The target is an HTH marR-type domain-containing protein from Bacillota.

Target sequence, which may be one domain of the protein: MENSLKQKKICDLIASMERMRRAQKTMRSKHTHDGPIFPLIEFANACGDDSVPISKLAEVFGVSAAAATQFITKMSMHGYVVREENPQDRRQVMVRISEKGKATVKEAQAEFMETMSGLLDYLGEEDSLKMNAIIEKIAEYFNQGKQEQHEKENKA

Starting sequence of the minibinder: SPKMEAALAKAFKVAAALIFYPPSPKYDKELDRLYKELREAVLNNDEEKIEEVEQEMKEILFNS

Computed backbone of the complex, before any changes:
Amino acid sequence: MENSLKQKKICDLIASMERMRRAQKTMRSKHTHDGPIFPLIEFANACGDDSVPISKLAEVFGVSAAAATQFITKMSMHGYVVREENPQDRRQVMVRISEKGKATVKEAQAEFMETMSGLLDYLGEEDSLKMNAIIEKIAEYFNQGKQEQHEKENKA
Amino acid sequence: SPKMEAALAKAFKVAAALIFYPPSPKYDKELDRLYKELREAVLNNDEEKIEEVEQEMKEILFNS
Repeated sequence: MENSLKQKKICDLIASMERMRRAQKTMRSKHTHDGPIFPLIEFANACGDDSVPISKLAEVFGVSAAAATQFITKMSMHGYVVREENPQDRRQVMVRISEKGKATVKEAQAEFMETMSGLLDYLGEEDSLKMNAIIEKIAEYFNQGKQEQHEKENKA
Repeated sequence: SPKMEAALAKAFKVAAALIFYPPSPKYDKELDRLYKELREAVLNNDEEKIEEVEQEMKEILFNS
């Protein structure tokens, strides 16, 4: 019964997330970018302008090497990334963000900031501070888990 | 279970990303179905289904 109540609360959270996704329809029609924008942003945040092997991107995306290759191919088709040879191992394929890719990331980040600014204006100062306080509590919870894991590994 | 917790964490991550990086509207019906299936899988404690839904959502997020 208590587990069933927890499952219901998790389901309610997912339903609220769905309502937020649906509510963004107007913004989507205004700011839709062509192609796979999310993995491009993840690439830029993790690697900057660096040329990196596909294995690094698989790690960043949290996917298999095969899936990472598929996403890289799609980004390359849209002109967002460039494949390069590793000068120290010509069999290894390296990937970096193109100039078009960097410009696209900047545009997407600016659109996200515009949306967040509008959200914060709507919430007002008091509710924005409450939201930030909740986010900080969530971060503290995860940091406690990381400290406990780190301490266990060090004591072994 | 650790397998259930891992599946749920991945699913929450992708579900949240779809809010802030919404894909093309042509995926709206498919996403509506996937969010419903995710809720049902959580209610049924069906970790394999949660993983399946997460992968489908991730495909949409990463390909759009």

Every structure and binding effect described here comes from computation, and none has been measured in an experiment.

The first variant carries F20M, in helix 1 of the binder, and is predicted to bind about as well as the starting design. The original ring rests against target F112 and M116, whereas methionine reaches only F112. Elsewhere, binder D28 gains a salt bridge to target K25, and binder N63 loses contact with target K74. Methionine is flexible but still large and nonpolar, which may be enough for this hydrophobic patch. With no predicted gain, the starting design remains the incumbent, the best design so far and the one on which the next variant is built.

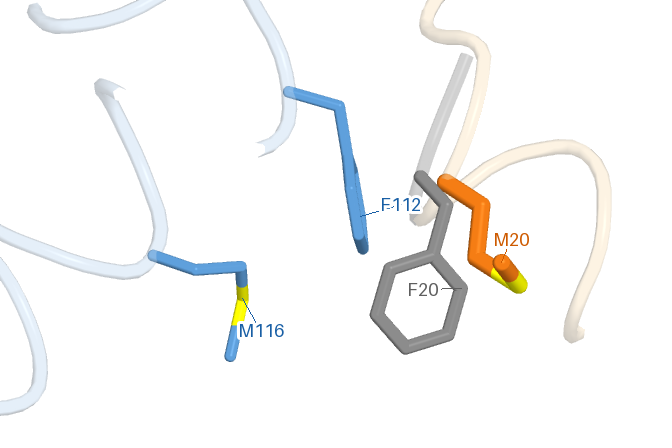
F20M is shown beside target F112 and M116, with the old side chain in gray, the new one in orange and the target's residues in blue. The close-ups each come from a single predicted structure, whose polar contacts are dashed; only those that persist from model to model count as bonds in the text.

L43T, in helix 2, leaves the modelled interaction essentially unchanged. Leucine lies against target C11, while the shorter, more polar threonine only grazes C11 and Q7. Binder Y35 also slips away from target M17, and binder K58 from target V63. Since these losses carry no evident cost, the leucine's contact with C11 probably contributes little. The mutation is not kept.

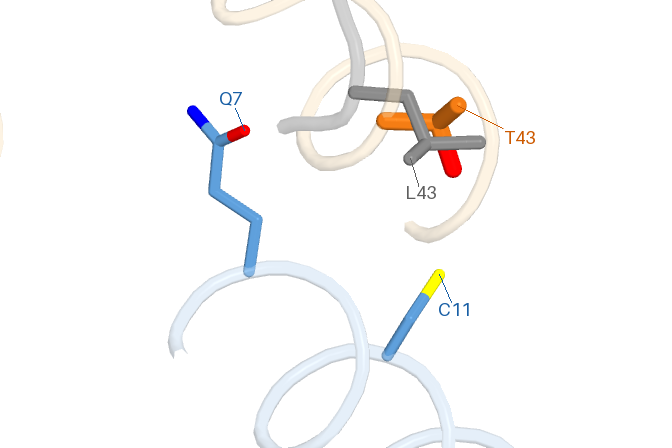
L43T is shown with target Q7 and C11.

With L31W, also in helix 2, the binder is predicted to bind worse. Both leucine and tryptophan lie against target R21, whose long side chain offers a nonpolar stretch below its charged tip, so the bigger ring finds no new partner. In helix 1, binder F12 loses target L13 and binder I19 loses R21. There are gains too, including a salt bridge from binder D28 to target K25 and a contact between binder Y35 and target I14, but they evidently do not compensate. One reading is that the bulky indole disturbs how the neighboring helix sits on the target. L31 stays.

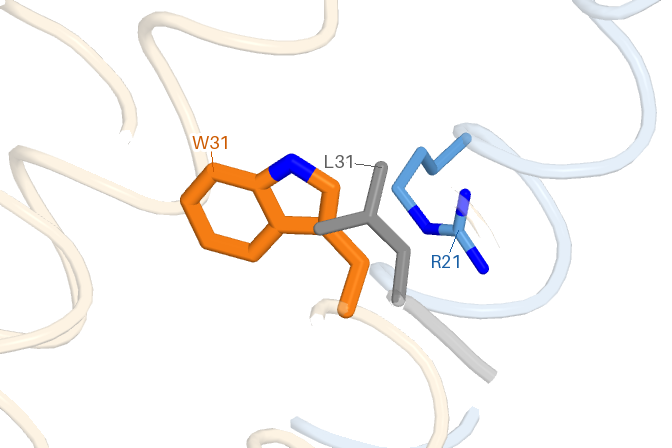
L31W is shown with target R21.

The mutation Y35L is expected to hurt badly. In the incumbent, this helix 2 tyrosine spreads across target M17, E18 and R21. An aromatic ring with a hydroxyl suits such a mixed surface, since it can cover nonpolar atoms while tolerating charged groups nearby. Leucine is shorter and has neither the flat face nor the polar tip. The variant cannot be placed on the target with confidence, so there are no new contacts to compare, and the importance of the ring remains an inference. The incumbent keeps Y35.

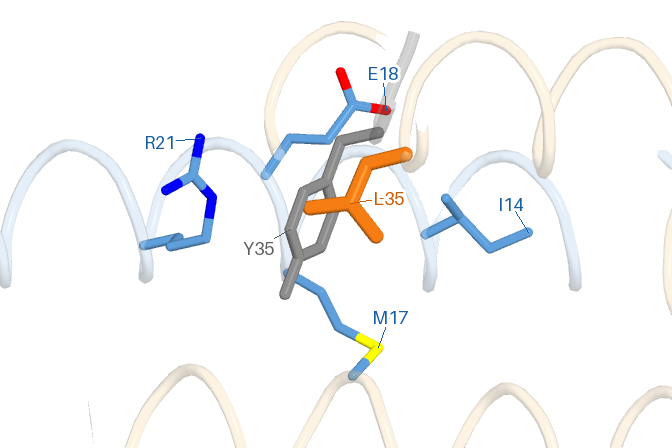
Y35L is shown with target I14, M17, E18 and R21.

Y21N, in the binder loop after helix 1, makes no appreciable difference to predicted binding. Tyrosine touches target F38 and I41, and asparagine holds on to F38 alone. The previous variant also removed a tyrosine, with a very different result, which shows how much a residue's value depends on where it sits. Here a small polar side chain appears sufficient, and the contact with I41 looks dispensable. The starting design is still the incumbent.

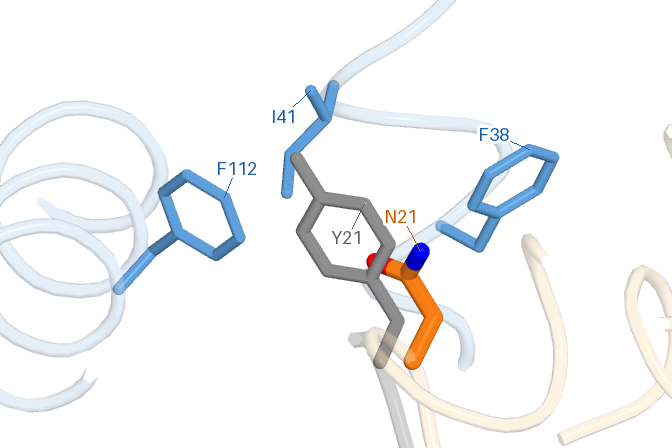
Y21N is shown with target F38, I41 and F112.

The modelled interaction gets stronger with F62G, near the end of helix 3. The binder's phenylalanine sits among target F38, P39, F61 and F71, which looks like a natural home for an aromatic ring. Glycine, with no side chain, merely brushes target P36, P39, F71 and K74. The rest of the interface adjusts as well. Binder Q55 gains a hydrogen bond to the backbone of target G62, and binder A15 meets target M17. Binder Y35 trades target M17 and R21 for I14, while binder R39 loses target A15.

The local contacts alone do not explain the improvement. Perhaps the ring is too bulky for the rest of the binder to settle well, or perhaps glycine lets the end of the helix take a more suitable shape. Either way, a residue with many contacts is not necessarily a helpful one. F62G is carried forward, and this variant becomes the incumbent.

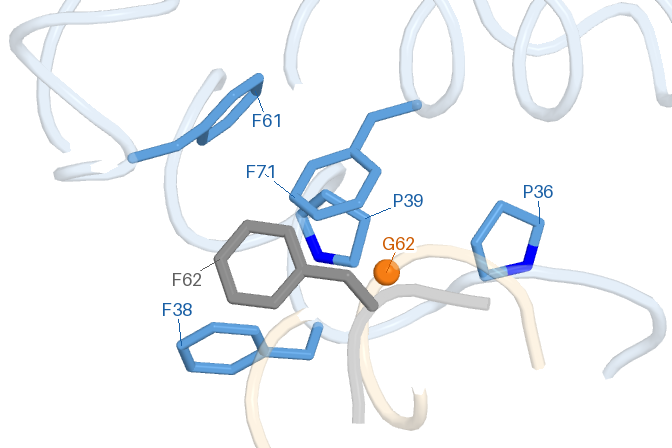
F62G is shown with target P36, F38, P39, F61 and F71.

On this new background, I19M in helix 1 is predicted to bind worse. Isoleucine fits against target M17, M20 and R21. Methionine keeps M17 and M20 and makes a backbone hydrogen bond to target Q24, but gives up R21. Nearby, binder F12 exchanges target M17 for I10. Both side chains are hydrophobic, so the difference probably lies in shape: isoleucine branches right next to the backbone and is fairly rigid, whereas methionine is a flexible, unbranched chain. The mutation is dropped.

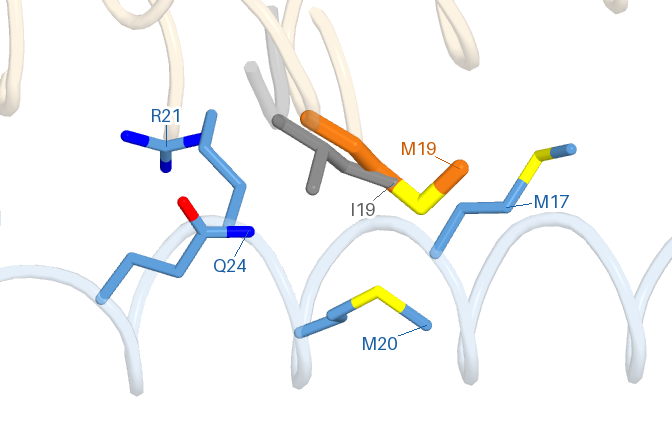
I19M is shown with target M17, M20, R21 and Q24.

V42Y, toward the end of helix 2, makes the modelled interaction much weaker. Valine nestles against target Q7, I10 and C11, and its backbone forms a hydrogen bond with Q7. Tyrosine touches the same residues, but that hydrogen bond disappears, as does the one from binder N45 to Q7. Farther along the helix, binder D28 loses its salt bridge to target R21, although binder D32 gains one to target K25 and binder Y35 moves from target I14 back to M17 and R21. The pattern suggests that the large ring props this end of the helix away from a surface that valine fits closely. V42 is retained.

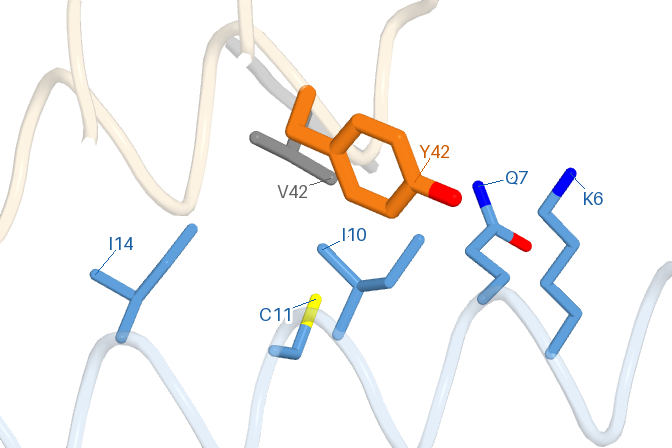
V42Y is shown with target K6, Q7, I10, C11 and I14.

I19L is predicted to bind far worse, even though it only swaps one isomer for another. Leucine contacts target M17, M20 and R21 just as isoleucine does. The differences lie elsewhere: binder F12 loses target I14 and binder A15 loses target M17, while binder Y35 picks up target R21 and binder R39 picks up target A15. These shifts hardly account for so large an effect. Moving the branch one carbon outward may alter how helix 1 is seated, which would agree with the methionine variant in pointing to shape. The incumbent is unchanged.

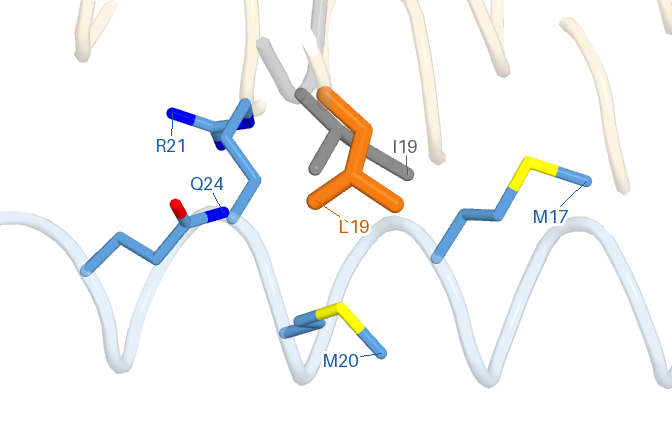
I19L is shown with target M17, M20, R21 and Q24.

For L43W, predicted binding stays about level. In the incumbent, leucine touches target Q7 and C11 and makes a backbone hydrogen bond to Q7. Tryptophan preserves the hydrogen bond and the Q7 contact, and exchanges C11 for target K8. A large ring is thus tolerated here but not at the adjacent binder position 42. Consecutive residues in a helix point about a hundred degrees apart, so position 43 probably faces the open rim of the interface, where there is room to spare. The mutation is not adopted.

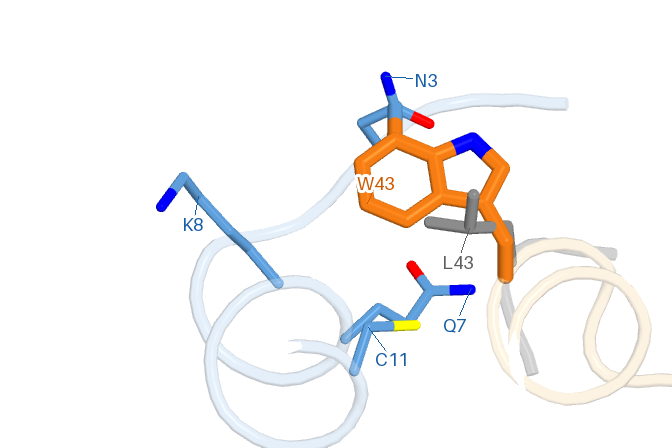
L43W is shown with target N3, Q7, K8 and C11.

At the binder's C-terminus, S64M is expected to hurt a great deal. Serine only skims target G35 and P36, and methionine extends that light contact to I37 and F38 without settling firmly on any of them. The neighboring binder N63 gains a hydrogen bond to target K74 but loses target F71. Binder Y35 shifts from target I14 to R21, and binder R39 reaches target A15. The size of the penalty is not obvious from these contacts. Taken together with F62G, it hints that this part of the target accommodates the binder's tail best when positions 62 and 64 are small. S64 remains.

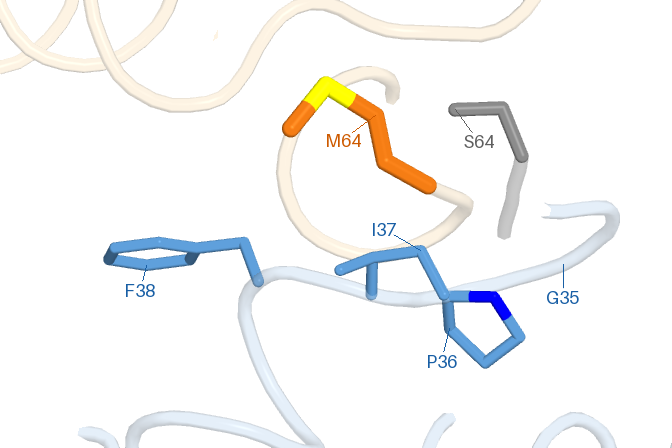
S64M is shown with target G35, P36, I37 and F38.

The variant with I19F has a weaker modelled interaction than the incumbent. Phenylalanine keeps target M20 and reaches Q24, but leaves M17 and R21, both of which isoleucine touches. Binder R39 again gains target A15. The ring seems to point away from the spot that isoleucine fills. A flexible chain, an isomer and an aromatic ring have now all fallen short here, so the likely requirement is the compact, beta-branched shape of isoleucine, with hydrophobicity alone being insufficient. I19 stays.

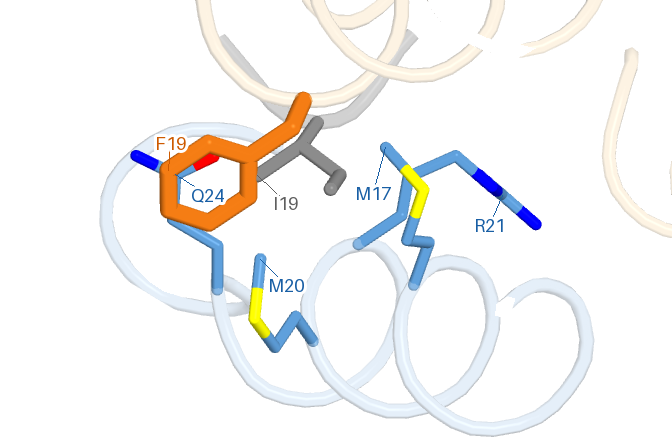
I19F is shown with target M17, M20, R21 and Q24.

L43Q is expected neither to help nor to hurt. Glutamine keeps the backbone hydrogen bond to target Q7 and still lies against target C11, though it loses the leucine's close packing with Q7. Threonine, tryptophan and glutamine differ widely in size and polarity, yet each is about equivalent to leucine. This fits a partly exposed position whose hydrogen bond comes from the main chain and so does not require a particular side chain. The incumbent holds.

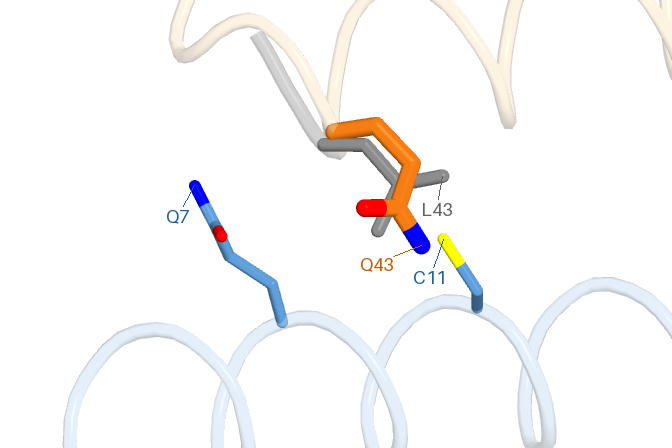
L43Q is shown with target Q7 and C11.

R39A, in helix 2, is predicted to bind much worse. The arginine does two jobs in the incumbent: its long stem lies along target C11 and I14, and its positive tip forms a salt bridge with target E18. Alanine is too short to take over the packing and has no charge. No reliable binding arrangement emerges for this variant, so its contacts cannot be read. The arginine appears to be an anchor, although a mutation that removes both features cannot show which matters more. R39 is kept.

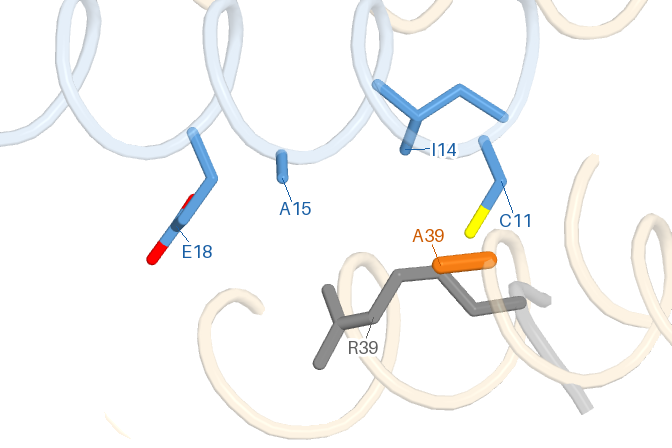
R39A is shown with target C11, I14, A15 and E18.

With A15L, in helix 1, the binder is predicted to bind better. Alanine touches only target M17, while leucine spans both M17 and I14. Binder F12 gains target I10, and binder Y35 gives up I14. Farther away, binder P23 makes a backbone hydrogen bond to target R28, and binder P25 comes to rest against the same arginine. Target I10, L13, I14 and M17 form a hydrophobic stripe along one face of a helix, and leucine plausibly fills space over it that alanine leaves empty. The new R28 contacts may contribute too. A15L joins F62G in the new incumbent.

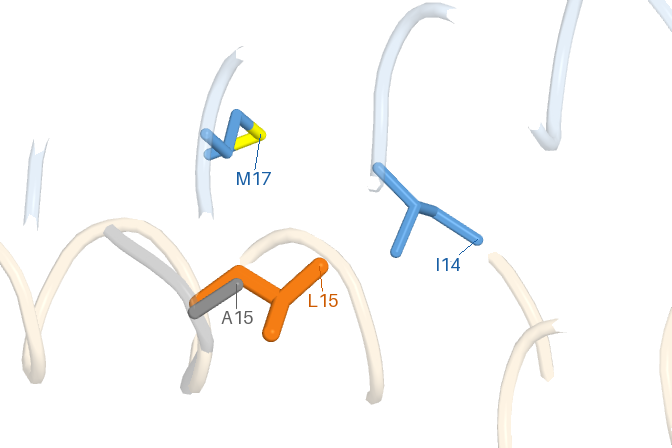
A15L is shown with target I14 and M17.

Reversing a charge in helix 3 with E59R leaves predicted binding much as it was. Glutamate has only glancing contact with target A67 and F71, and arginine with F71 alone. Neither forms a salt bridge with the target, which may be why the sign of the charge matters so little. The contacts of binder P23 and P25 with target R28 vanish without a clear penalty, suggesting that the benefit of A15L owes more to local packing than to them. E59R is not carried forward.

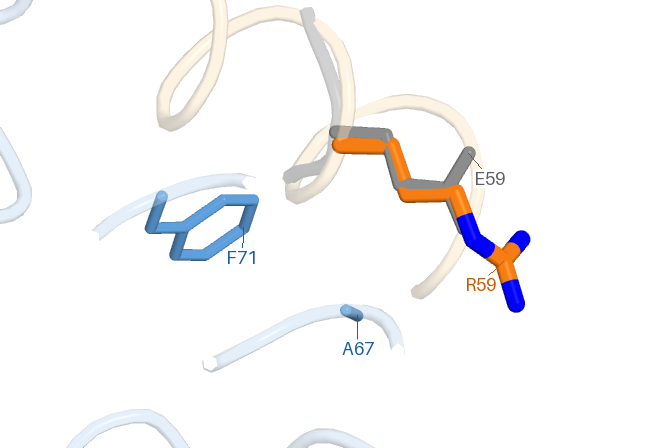
E59R is shown with target A67 and F71.

The modelled interaction weakens sharply with L31K. Leucine lies against target R21, and lysine would put a positive charge beside that positive residue, close to where binder D28 and D32 pair with it. The complex is too uncertain for its contacts to be described, so repulsion is only a possible cause, as is the loss of nonpolar packing. Since the uncharged but bulky tryptophan also fares worse here, the site seems to favor a nonpolar side chain of moderate size. L31 is retained.

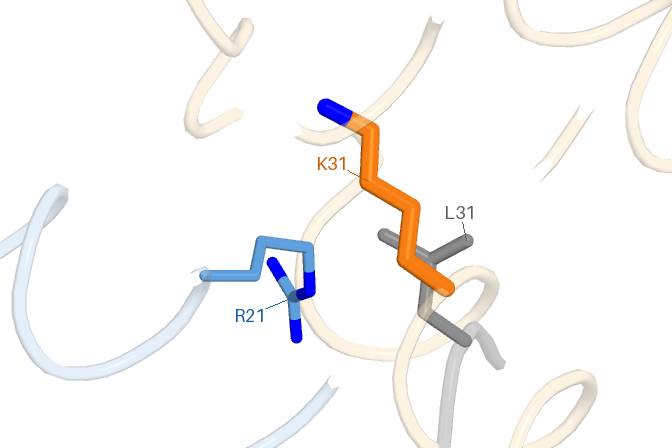
L31K is shown with target R21.

A17G, in helix 1, is expected to hurt. The alanine's methyl group sits against the ring of target F38, which glycine scarcely reaches. Binder P23 and P25 lose target R28, while new contacts form between binder P22 and target K25, binder Y35 and target I14, and binder L43 and target Q7. Because the R28 contacts were also lost harmlessly with E59R, the likelier causes are the missing methyl and the tendency of glycine to destabilize a helix. The benefit of glycine at the binder's tail evidently does not extend to this position. A17 stays.

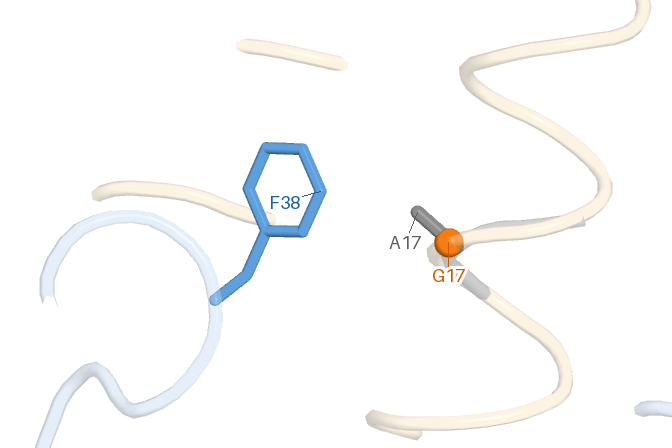
A17G is shown with target F38.

The best design overall is the incumbent carrying A15L/F62G. It is predicted to bind far better than the starting design, and its interface is modelled with confidence.

Final sequence: SPKMEAALAKAFKVLAALIFYPPSPKYDKELDRLYKELREAVLNNDEEKIEEVEQEMKEILGNS

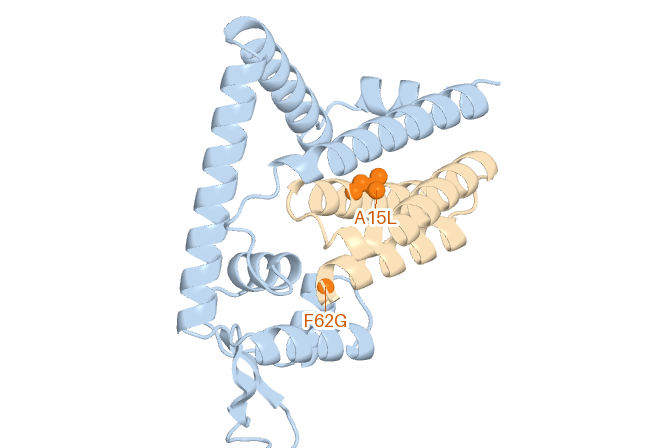
The whole final complex is shown with the target in pale blue, the binder in pale orange and the side chains that differ from the start as orange spheres.

The predictions favor a binder that closely covers the target helix running from Q7 to Q24. From binder helix 1, that means leucine at 15 over target I14 and M17, and isoleucine at 19 against target M17, M20 and R21. Binder F12 lies on the same hydrophobic stripe, though it was never varied. From helix 2, the favored residues are a medium-sized nonpolar one at 31 beside target R21, tyrosine at 35 over target E18 and R21, arginine at 39 to pair with target E18, and a compact valine at 42 near target Q7, I10 and C11. Binder D28 and D32, also untested, supply negative charge opposite target R21, R22 and K25.

Around target F38, the predictions favor small side chains at particular binder positions: alanine at 17, glycine at 62 and serine at 64. Binder positions 20, 21, 43 and 59 accept the substitutions tried, with no predicted gain. The changes to avoid are added bulk at 31, 42 or 64, a positive charge at 31, shortening the side chains at 35 or 39, removing the methyl at 17, and replacing I19 with even a closely related hydrophobic residue.